A minibinder for a Brassica cretica pentacotripeptide-repeat region

The surface covered by the binder is mostly helical, with leucines and valines interspersed among polar and basic side chains. It belongs to the pentacotripeptide-repeat region of a PRORP domain-containing protein from Brassica cretica.

Target sequence: MLEKGIRQSIDLSTDVVRLLFRSGQKDKAFLVVRLVYENGYLVKMEELIDFLCENRKLVDSAHRLVLFCLENNQMIDISRCNRVIEGLCKRKRHSEAFGLYNELVEIGKHQELSCHVVLRNALEAAGKLEEVKFMSKRMAVLDDCYGLKQGISS

Starting binder, 68 residues: EEERERREAEAEDEAAEEFADEFVSYLKEGPGGDVDEFFEEALDAFSDEQLDRLVVAIVRRIIELFNQ

Backbone model:
């Protein structure tokens, strides 16, 4: 009984947030997210992030939701974080993509090699040479670890 | 004039509360095909400040459901 009411209320809150984003009411959508959180609950963040990443104009809002989760120590699946980083790169929001990548690394979340390639290529296209050098060094460390494991198998 | 402004503010608050009641009822009844259309009417009818009040009223009602 009580659990059904909680689930229903989370579903309703998430629907309201989705409707507000779809209607171009981004600030009000975040107001709902914040109000629900202040009352001890969390809207379905991963569903909202997926929804927002389907529309290039809403990728910035997906990034903002990820940042909200990180600031409040809420778990997000790493694949959604990767999706947001890649979406920001497609929008040429390279500094923001790099910033999110580094925040995830700081909390121990390690992206897939494919995400590293996408981010480095985007930074290179943008002429961000310091960041490209940083990414290349990190990728080389990962590749060395993988190469050591392969050498052992022989 | 102050009285007129006060009455207008009270009417706006009542409108937001009534809309929030209808909206939450719509959502609770399950798949509502007209939810987007219903919300678009609010966007056309309410100012930005009134939409803030509507959002707060909706969330308050949803939070009350958490406590049932």
């Amino acid at each position: 009984m009580l659990e059904k009411g909680i689930r229903q209320s989370i579903d309703l809150s998430t629907d309201v947030v989705r409707l507000l984003f779809r209607s171009g009411q981004k600030d009000k959508a975040f107001l709902v997210v914040r109000l629900v959180y202040e009352n001890g609950y969390l809207v379905k963040m991963e569903e909202l992030i997926d929804f927002l990443c389907e529309n290039r104009k809403l990728v910035d809002s997906a990034h903002r939701l990820v940042l909200f989760c990180l600031e409040n120590n809420q778990m997000i699946d790493i694949s959604r974080c990767n999706r947001v980083i890649e979406g920001l790169c497609k929008r040429k929001r390279h500094s923001e993509a790099f910033g999110l990548y580094n925040e995830l690394v700081e909390i121990g979340k390690h992206q897939e090699l494919s995400c590293h390639v996408v981010l480095r290529n985007a930074l290179e296209a943008a002429g961000k040479l310091e960041e490209v050098k940083f990414m290349s060094k990190r990728m080389a460390v990962l590749d060395d670890c993988y190469g050591l494991k392969q050498g052992i198998s022989s | 004039e102050e009285e007129r402004e006060r009455r207008e503010a009270e009417a706006e608050d009542e409108a937001a509360e009534e809309f929030a009641d209808e909206f939450v009822s719509y959502l609770k009844e399950g798949p509502g095909g007209d939810v987007d259309e219903f919300f678009e009417e609010a966007l056309d009818a309410f100012s930005d400040e009134q939409l803030d009040r509507l959002v707060v009223a909706i969330v308050r009602r949803i939070i009350e459901l958490f406590n049932q």

The binder's first two helices lie against target Leu12, Val16, Leu19 and Leu20, while its third reaches from target Lys28 to Ser9 and Tyr41. All structures and binding effects here are computed, not measured. Mutations are always in the binder, and each trial is compared with the baseline, the best design so far.

Trial 1. Lys28→Arg + Asp48→Gly + Val59→Ala + Phe66→Leu. Binder Lys28 grazes target Gln8 and Leu12, and Asp48 forms a salt bridge with the target's own Lys28. Val59 rests on target Val32 and Leu35, and Phe66 on Ile6, Ser9, Ile10 and Tyr41. The prediction flags a possible affinity loss. Arg28 only skims Gln8 and Leu66 still reaches Tyr41, but Gly48 loses the bridge and Ala59 scarcely meets its partners. Lost charge pairing and thinner packing may both contribute.

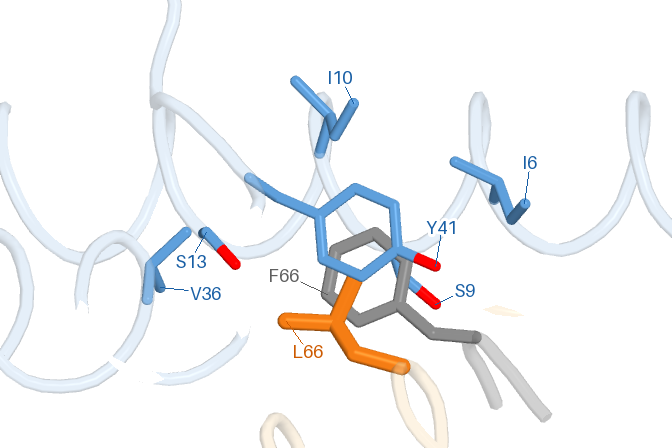
Phe66→Leu near target Ile6, Ser9 and Tyr41, with the old side chain gray, the new one orange and target residues blue. Dashes in these pictures mark polar contacts in a single prediction; the description keeps to bonds found in a majority of the models.

Trial 2. Leu27→Ile + Phe39→His + Ile58→Lys + Phe66→Leu. Leu27 contacts target Leu12, Phe39 covers Leu20 and Ser23, Ile58 brushes Val16, and Phe66 lies by Ile6 and Tyr41. After these mutations, the binder is predicted to hold the target far more loosely than the baseline does. No reliable pose emerges, so new contacts are unknown. Placing polar groups against a hydrophobic surface is a plausible cost.

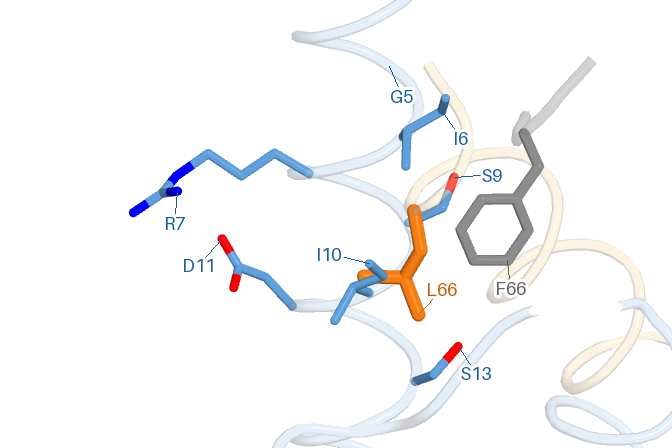
Phe66→Leu near target Ile6, Ser9 and Ile10, with the variant laid onto the baseline's pose.

Trial 3. Leu43→Ser + Val55→Trp. Leu43, in helix 2, meets target Gln25, and Val55, in helix 3, meets target Lys28 and Leu31. What is modeled here appears to impair binding severely. The binder cannot be placed with confidence. Tryptophan may be too large for the valine's space, while serine offers little packing surface.

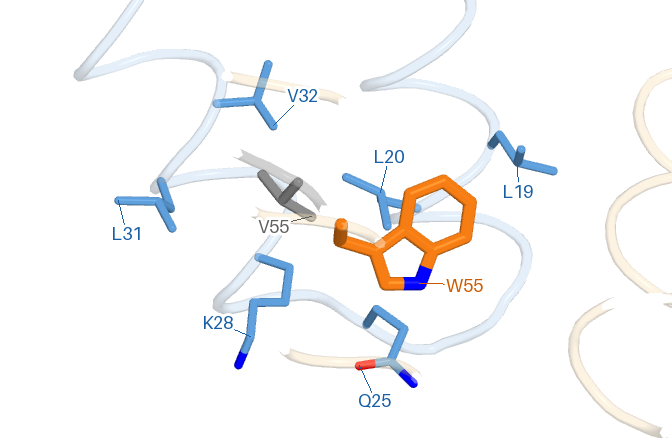
Val55→Trp among target Leu20, Lys28, Leu31 and Val32.

Trial 4. Glu40→Lys + Leu43→Ile. Both sit in helix 2, where Glu40 has no lasting target contact and Leu43 leans on target Gln25. This variant's predicted binding outperforms the baseline, and both mutations carry forward. Ile43 keeps the Gln25 contact, Lys40 gains none, and binder Phe66 leaves target Ile10. These contacts do not explain the gain.

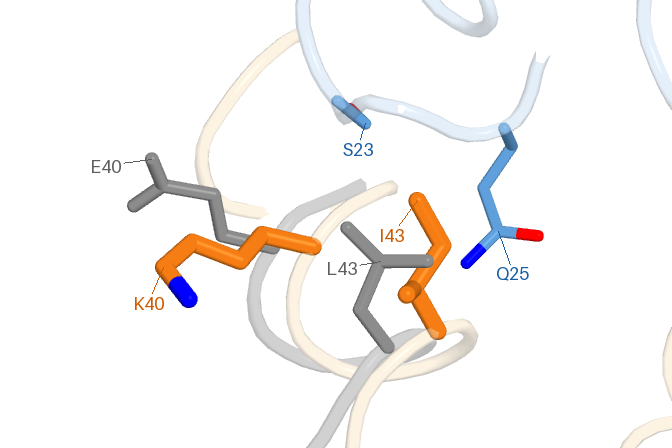
Leu43→Ile + Glu40→Lys, with target Ser23 and Gln25.

Trial 5. Asp36→Leu + Ile43→Leu + Val56→Ala + Ile62→Arg. Asp36 pairs with target Arg22 and touches Leu19, Ile43 meets Gln25, and Val56 meets Leu35. Ile62 lies on target Ser9 and Leu12, with a backbone hydrogen bond to Ser9. The model flags a possible large affinity loss and offers no dependable pose. A long, charged arginine may fit poorly beside Leu12, and leucine at 36 cannot form a salt bridge.

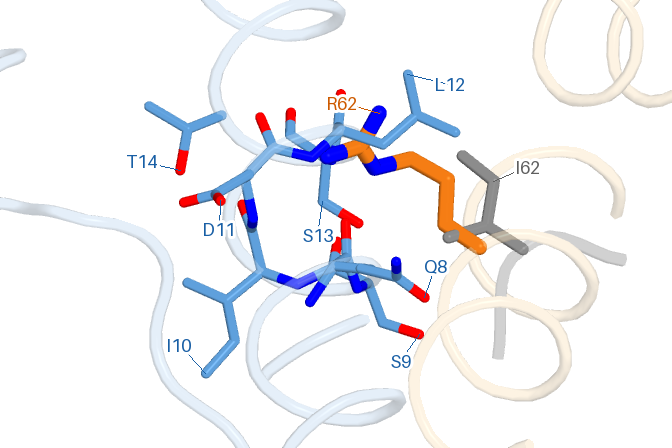
Ile62→Arg near target Ser9, Leu12 and Ser13, with the variant laid onto the baseline's pose.

Trial 6. Phe39→Leu + Gln50→Leu + Phe66→Ala + Asn67→Lys. In this baseline, Phe39 covers target Leu19 and Leu20, and Gln50 has no steady partner. Phe66 contacts target Gln8, Ser9 and Leu12, while Asn67 skims Ile6 and Tyr41. After these mutations, the binder is expected to hold on more tightly, and all four are kept. Leu39 retains both leucines, while Leu50 and Lys67 make no steady contact. Ala66 settles against target Ile6 and Tyr41, and binder Ile63 also reaches Tyr41. A small residue at 66 may let helix 3 seat better, though its contribution is not isolated.

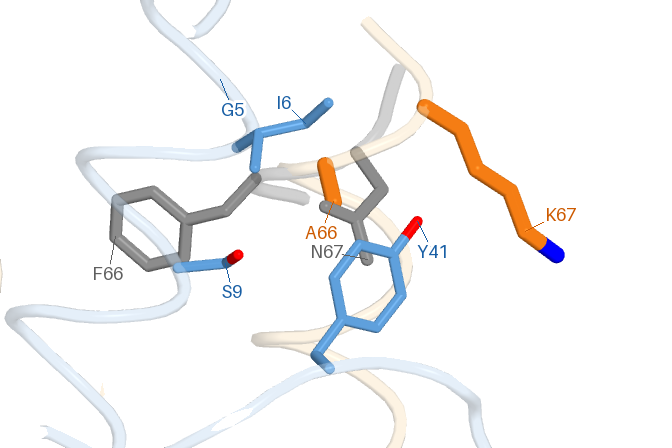
Phe66→Ala + Asn67→Lys near target Ile6, Ser9 and Tyr41, with the old binder laid onto the new pose.

Trial 7. Leu65→Arg + Ala66→Leu. Near the end of helix 3, Leu65 grazes target Gly5, Gln8 and Leu12, and Ala66 sits against Ile6 and Tyr41. As modeled, the pair appears to impair binding greatly. Arg65 only brushes target Ser9. Leu66 adds Ser9 to its partners, but binder Ile63 loses Tyr41 and Val55 loses target Lys28. Extra bulk or charge may be displacing the helix.

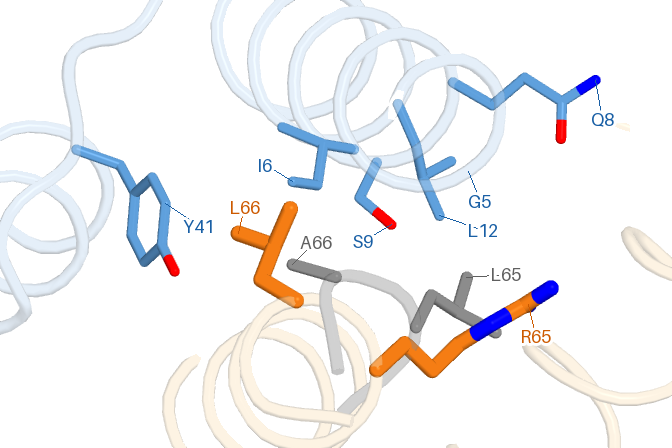
Ala66→Leu + Leu65→Arg beside target Ile6, Ser9, Leu12 and Tyr41.

Trial 8. Val35→Thr + Asp36→Asn + Val55→Leu + Leu65→Phe. Val35 touches target Leu19 and Asp36 bridges to Arg22. Val55 contacts target Lys28, Leu31 and Val32, while Leu65 lightly meets Gln8 and its neighbors. The variant's computed binding underperforms the baseline. Leu55 trades Leu31 for Leu20, and Phe65 rests on Gln8, but Thr35 loses Leu19 and Asn36 loses the bridge. The helix 2 losses may outweigh the added packing along helix 3.

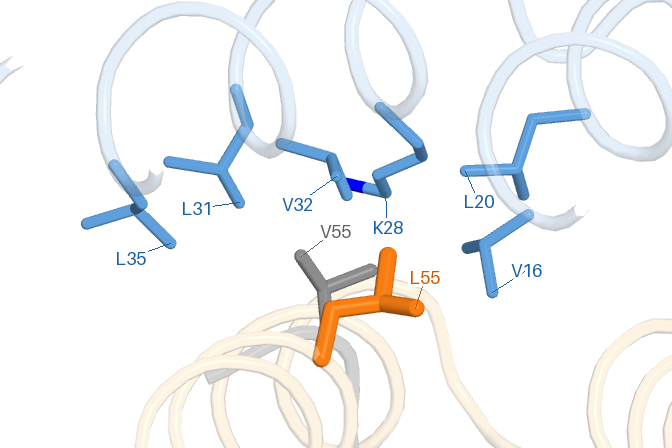
Val55→Leu among target Leu20, Lys28, Leu31 and Val32.

Trial 9. Lys28→Gln + Asp36→Val. Binder Lys28 lies along target Leu12, and Asp36 pairs with target Arg22. The prediction flags a possible loss of affinity. Gln28 has no lasting contact, and Val36 leans on target Leu19 in place of the salt bridge. New backbone hydrogen bonds from binder Ile62 and Ala66 to target Ser9 apparently do not compensate.

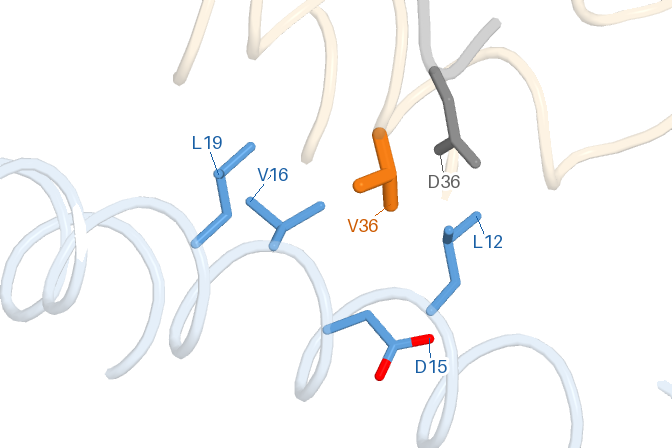
Asp36→Val near target Asp15, Val16 and Leu19, with the old binder laid onto the new pose.

Trial 10. Lys28→Leu + Val35→Met + Asp48→Met + Val56→Ala. Binder Lys28 and Val35 contact target Leu12 and Leu19, respectively. Asp48 bridges to target Lys28, and Val56 grazes Leu35. After these mutations, the modeled hold is much looser than the baseline's. Positions 28, 35 and 56 keep their partners, but Met48 only skims the target lysine, and binder Asp52 stops packing against it. Weaker engagement of that lysine is a likely contributor.

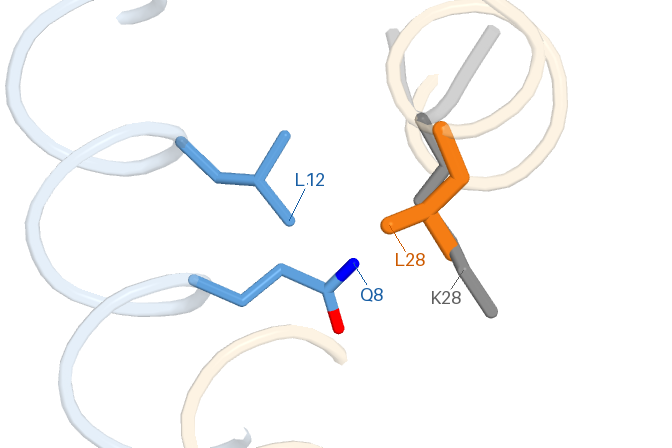
Binder Lys28→Leu beside target Gln8 and Leu12.

Trial 11. Leu51→Ala + Ala66→Gln. Leu51 rests on target Lys28, and Ala66 on target Ile6 and Tyr41. The modeled changes appear to weaken binding sharply. Both new residues keep those partners, yet binder Asp52 loses packing against target Lys28, and Val55 against Val32. Shrinking one end of helix 3 while enlarging the other may disturb its seating.

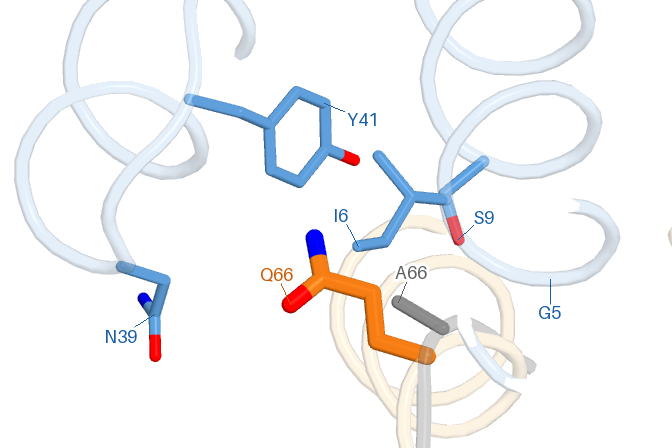
Ala66→Gln near target Ile6, Ser9 and Tyr41.

Trial 12. Gly32→His + Leu65→Val. Gly32 sits in a loop without steady target contact, and Leu65 only brushes target Gly5, Gln8 and Leu12. This variant outperforms the baseline in predicted binding, and both mutations carry forward. His32 gains no partner, whereas Val65 packs against Gln8 and Leu12, and binder Val59 gains target Val36. The shorter, branched valine may fit more snugly, although a loop effect cannot be excluded.

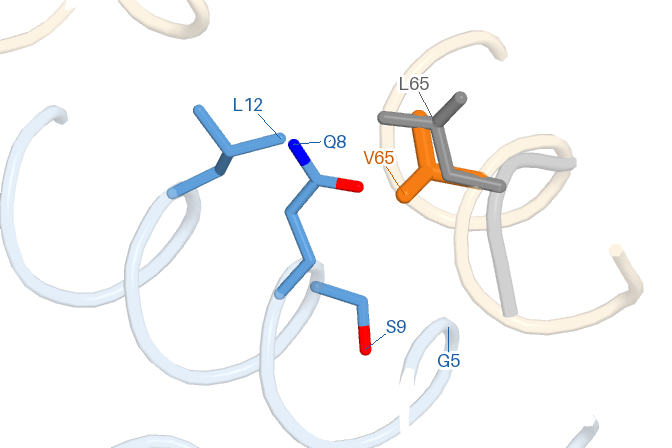
Leu65→Val with target Gly5, Gln8, Ser9 and Leu12.

Trial 13. Leu39→Gln + Asp52→Leu + Val55→Ala + Val59→Arg. Leu39 covers target Leu19 and Leu20, and Asp52 bridges to target Lys28. Val55 and Val59 together span target Lys28, Leu31, Val32, Leu35 and Val36. After these mutations, the binder is predicted to hold on far more loosely, with no trustworthy pose. Removing a salt bridge while bringing polarity and charge onto hydrophobic patches probably undermines the central interface.

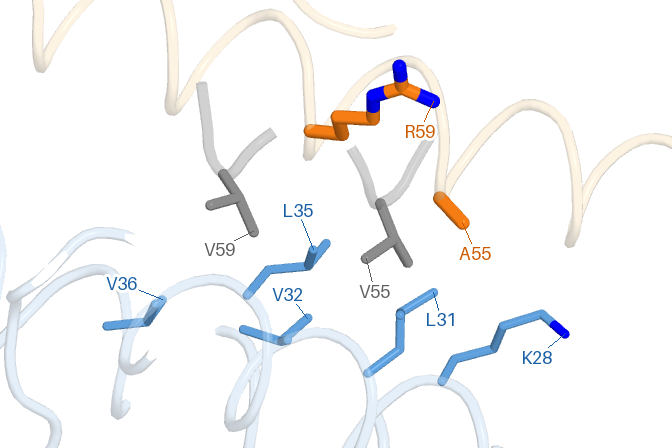
Val59→Arg + Val55→Ala near target Leu31, Val32 and Leu35, with the variant laid onto the baseline's pose.

Trial 14. Glu22→Gln + Leu51→Phe. Glu22, in helix 1, has no steady partner, and Leu51 contacts target Lys28. In the model, the pair appears to leave binding about unchanged, so the baseline stays. Phe51 keeps that lysine and adds target Leu20, while binder Asp52 and Val55 lose packing against the lysine. The gains and losses may cancel.

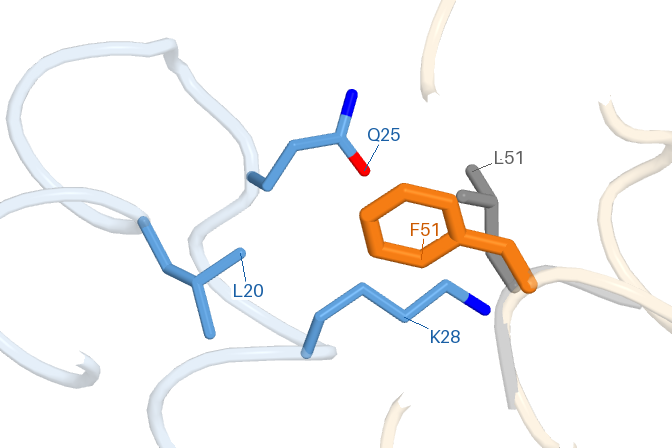
Leu51→Phe beside target Leu20, Gln25 and Lys28.

Trial 15. Lys28→Thr + Val35→Leu + Ile43→Thr + Gln68→Val. The first three positions contact target Leu12, Leu19 and Gln25, respectively, and terminal Gln68 grazes target Met1, Leu2 and Gly5. The variant's predicted binding underperforms the baseline by a wide margin. All four positions keep their partners, and binder Leu27 gains Leu12, so the contacts leave this result unexplained.

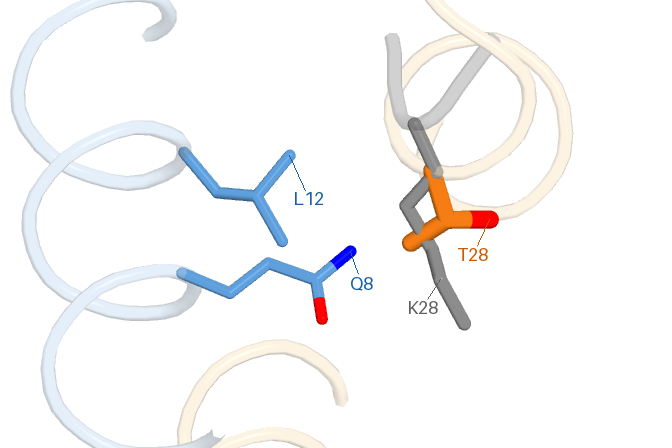
Binder Lys28→Thr beside target Gln8 and Leu12.

Trial 16. Ala66→Leu + Lys67→Met. Ala66 rests on target Tyr41, and Lys67 skims target Leu2 and Tyr41. This variant's computed binding falls far below the baseline's. Leu66 adds target Ile6 and a backbone hydrogen bond to Ser9, while Met67 has no steady contact. Elsewhere, binder Val65 loses target Leu12 and Asp52 loses Leu31. Again, bulk at 66 seems to cost packing elsewhere along the helix.

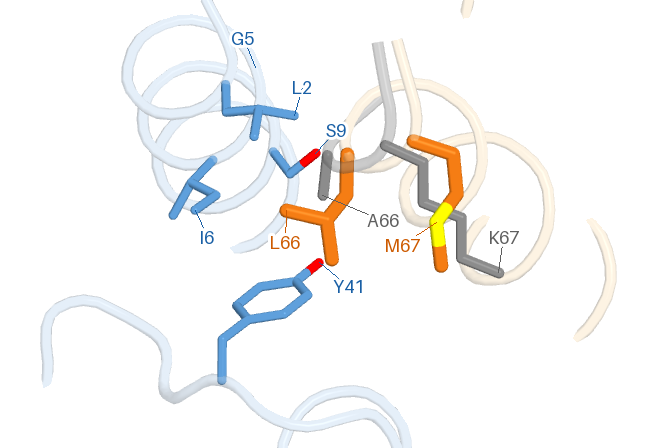
Ala66→Leu + Lys67→Met near target Leu2, Ile6, Ser9 and Tyr41.

Trial 17. Lys28→Arg + Asp36→Glu + Glu37→Arg + Ile58→Thr. Binder Lys28 touches target Leu12, Asp36 pairs with Arg22, and Ile58 rests on Val16. Binder Glu37 has no steady partner. The prediction flags a possible no-op for affinity, and the baseline stays. Arg28 adds a hydrogen bond to target Gln8, Glu36 keeps the bridge and meets Leu19, Arg37 remains free, and Thr58 scarcely reaches Val16. Either acid seems to serve at 36, and the added contacts may offset weaker packing at 58.

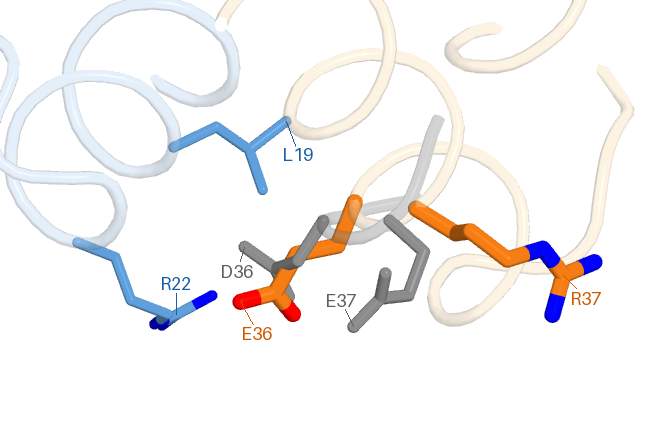
Asp36→Glu + Glu37→Arg, with target Leu19 and Arg22.

The best design overall comes from trial 12: EEERERREAEAEDEAAEEFADEFVSYLKEGPHGDVDEFLKEAIDAFSDELLDRLVVAIVRRIIEVAKQ

It carries Gly32→His + Phe39→Leu + Glu40→Lys + Leu43→Ile + Gln50→Leu + Leu65→Val + Phe66→Ala + Asn67→Lys. Its interface is confidently modeled, and its predicted binding is far better than that of the starting binder.

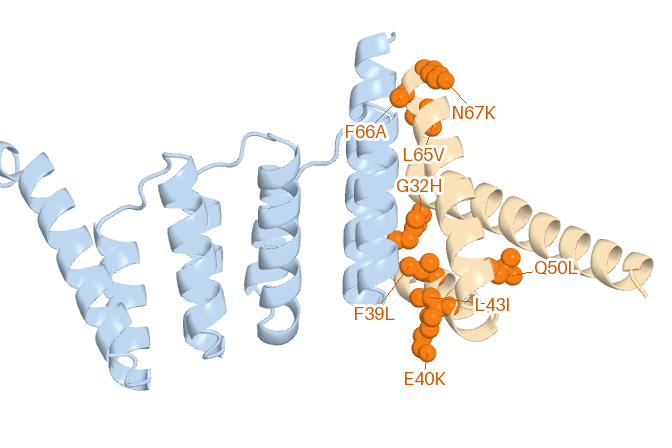
The whole final complex, with the target pale blue, the binder pale orange and side chains that differ from the start as orange spheres.

The predictions favor a binder whose third helix lays compact hydrophobic side chains along the target: Val55 and Val59 on the patch from target Leu31 to Val36, Ile58 on Val16, Ile62 and Val65 on Leu12, and Ile63 and Ala66 on Tyr41. In helix 2, they favor nonpolar Val35 and Leu39 against target Leu19, and Ile43 against Gln25. They also favor acids opposite the target's basic residues: aspartate or glutamate at 36 for target Arg22, and Asp48 and Asp52 for target Lys28, with leucine or phenylalanine alongside at 51.

Because the mutations come in groups, these preferences remain inferences. The predictions weigh against removing those acids, placing charge at binder positions 58, 59, 62 or 65, resizing Val55, or enlarging Ala66, even when the larger side chain makes new contacts of its own.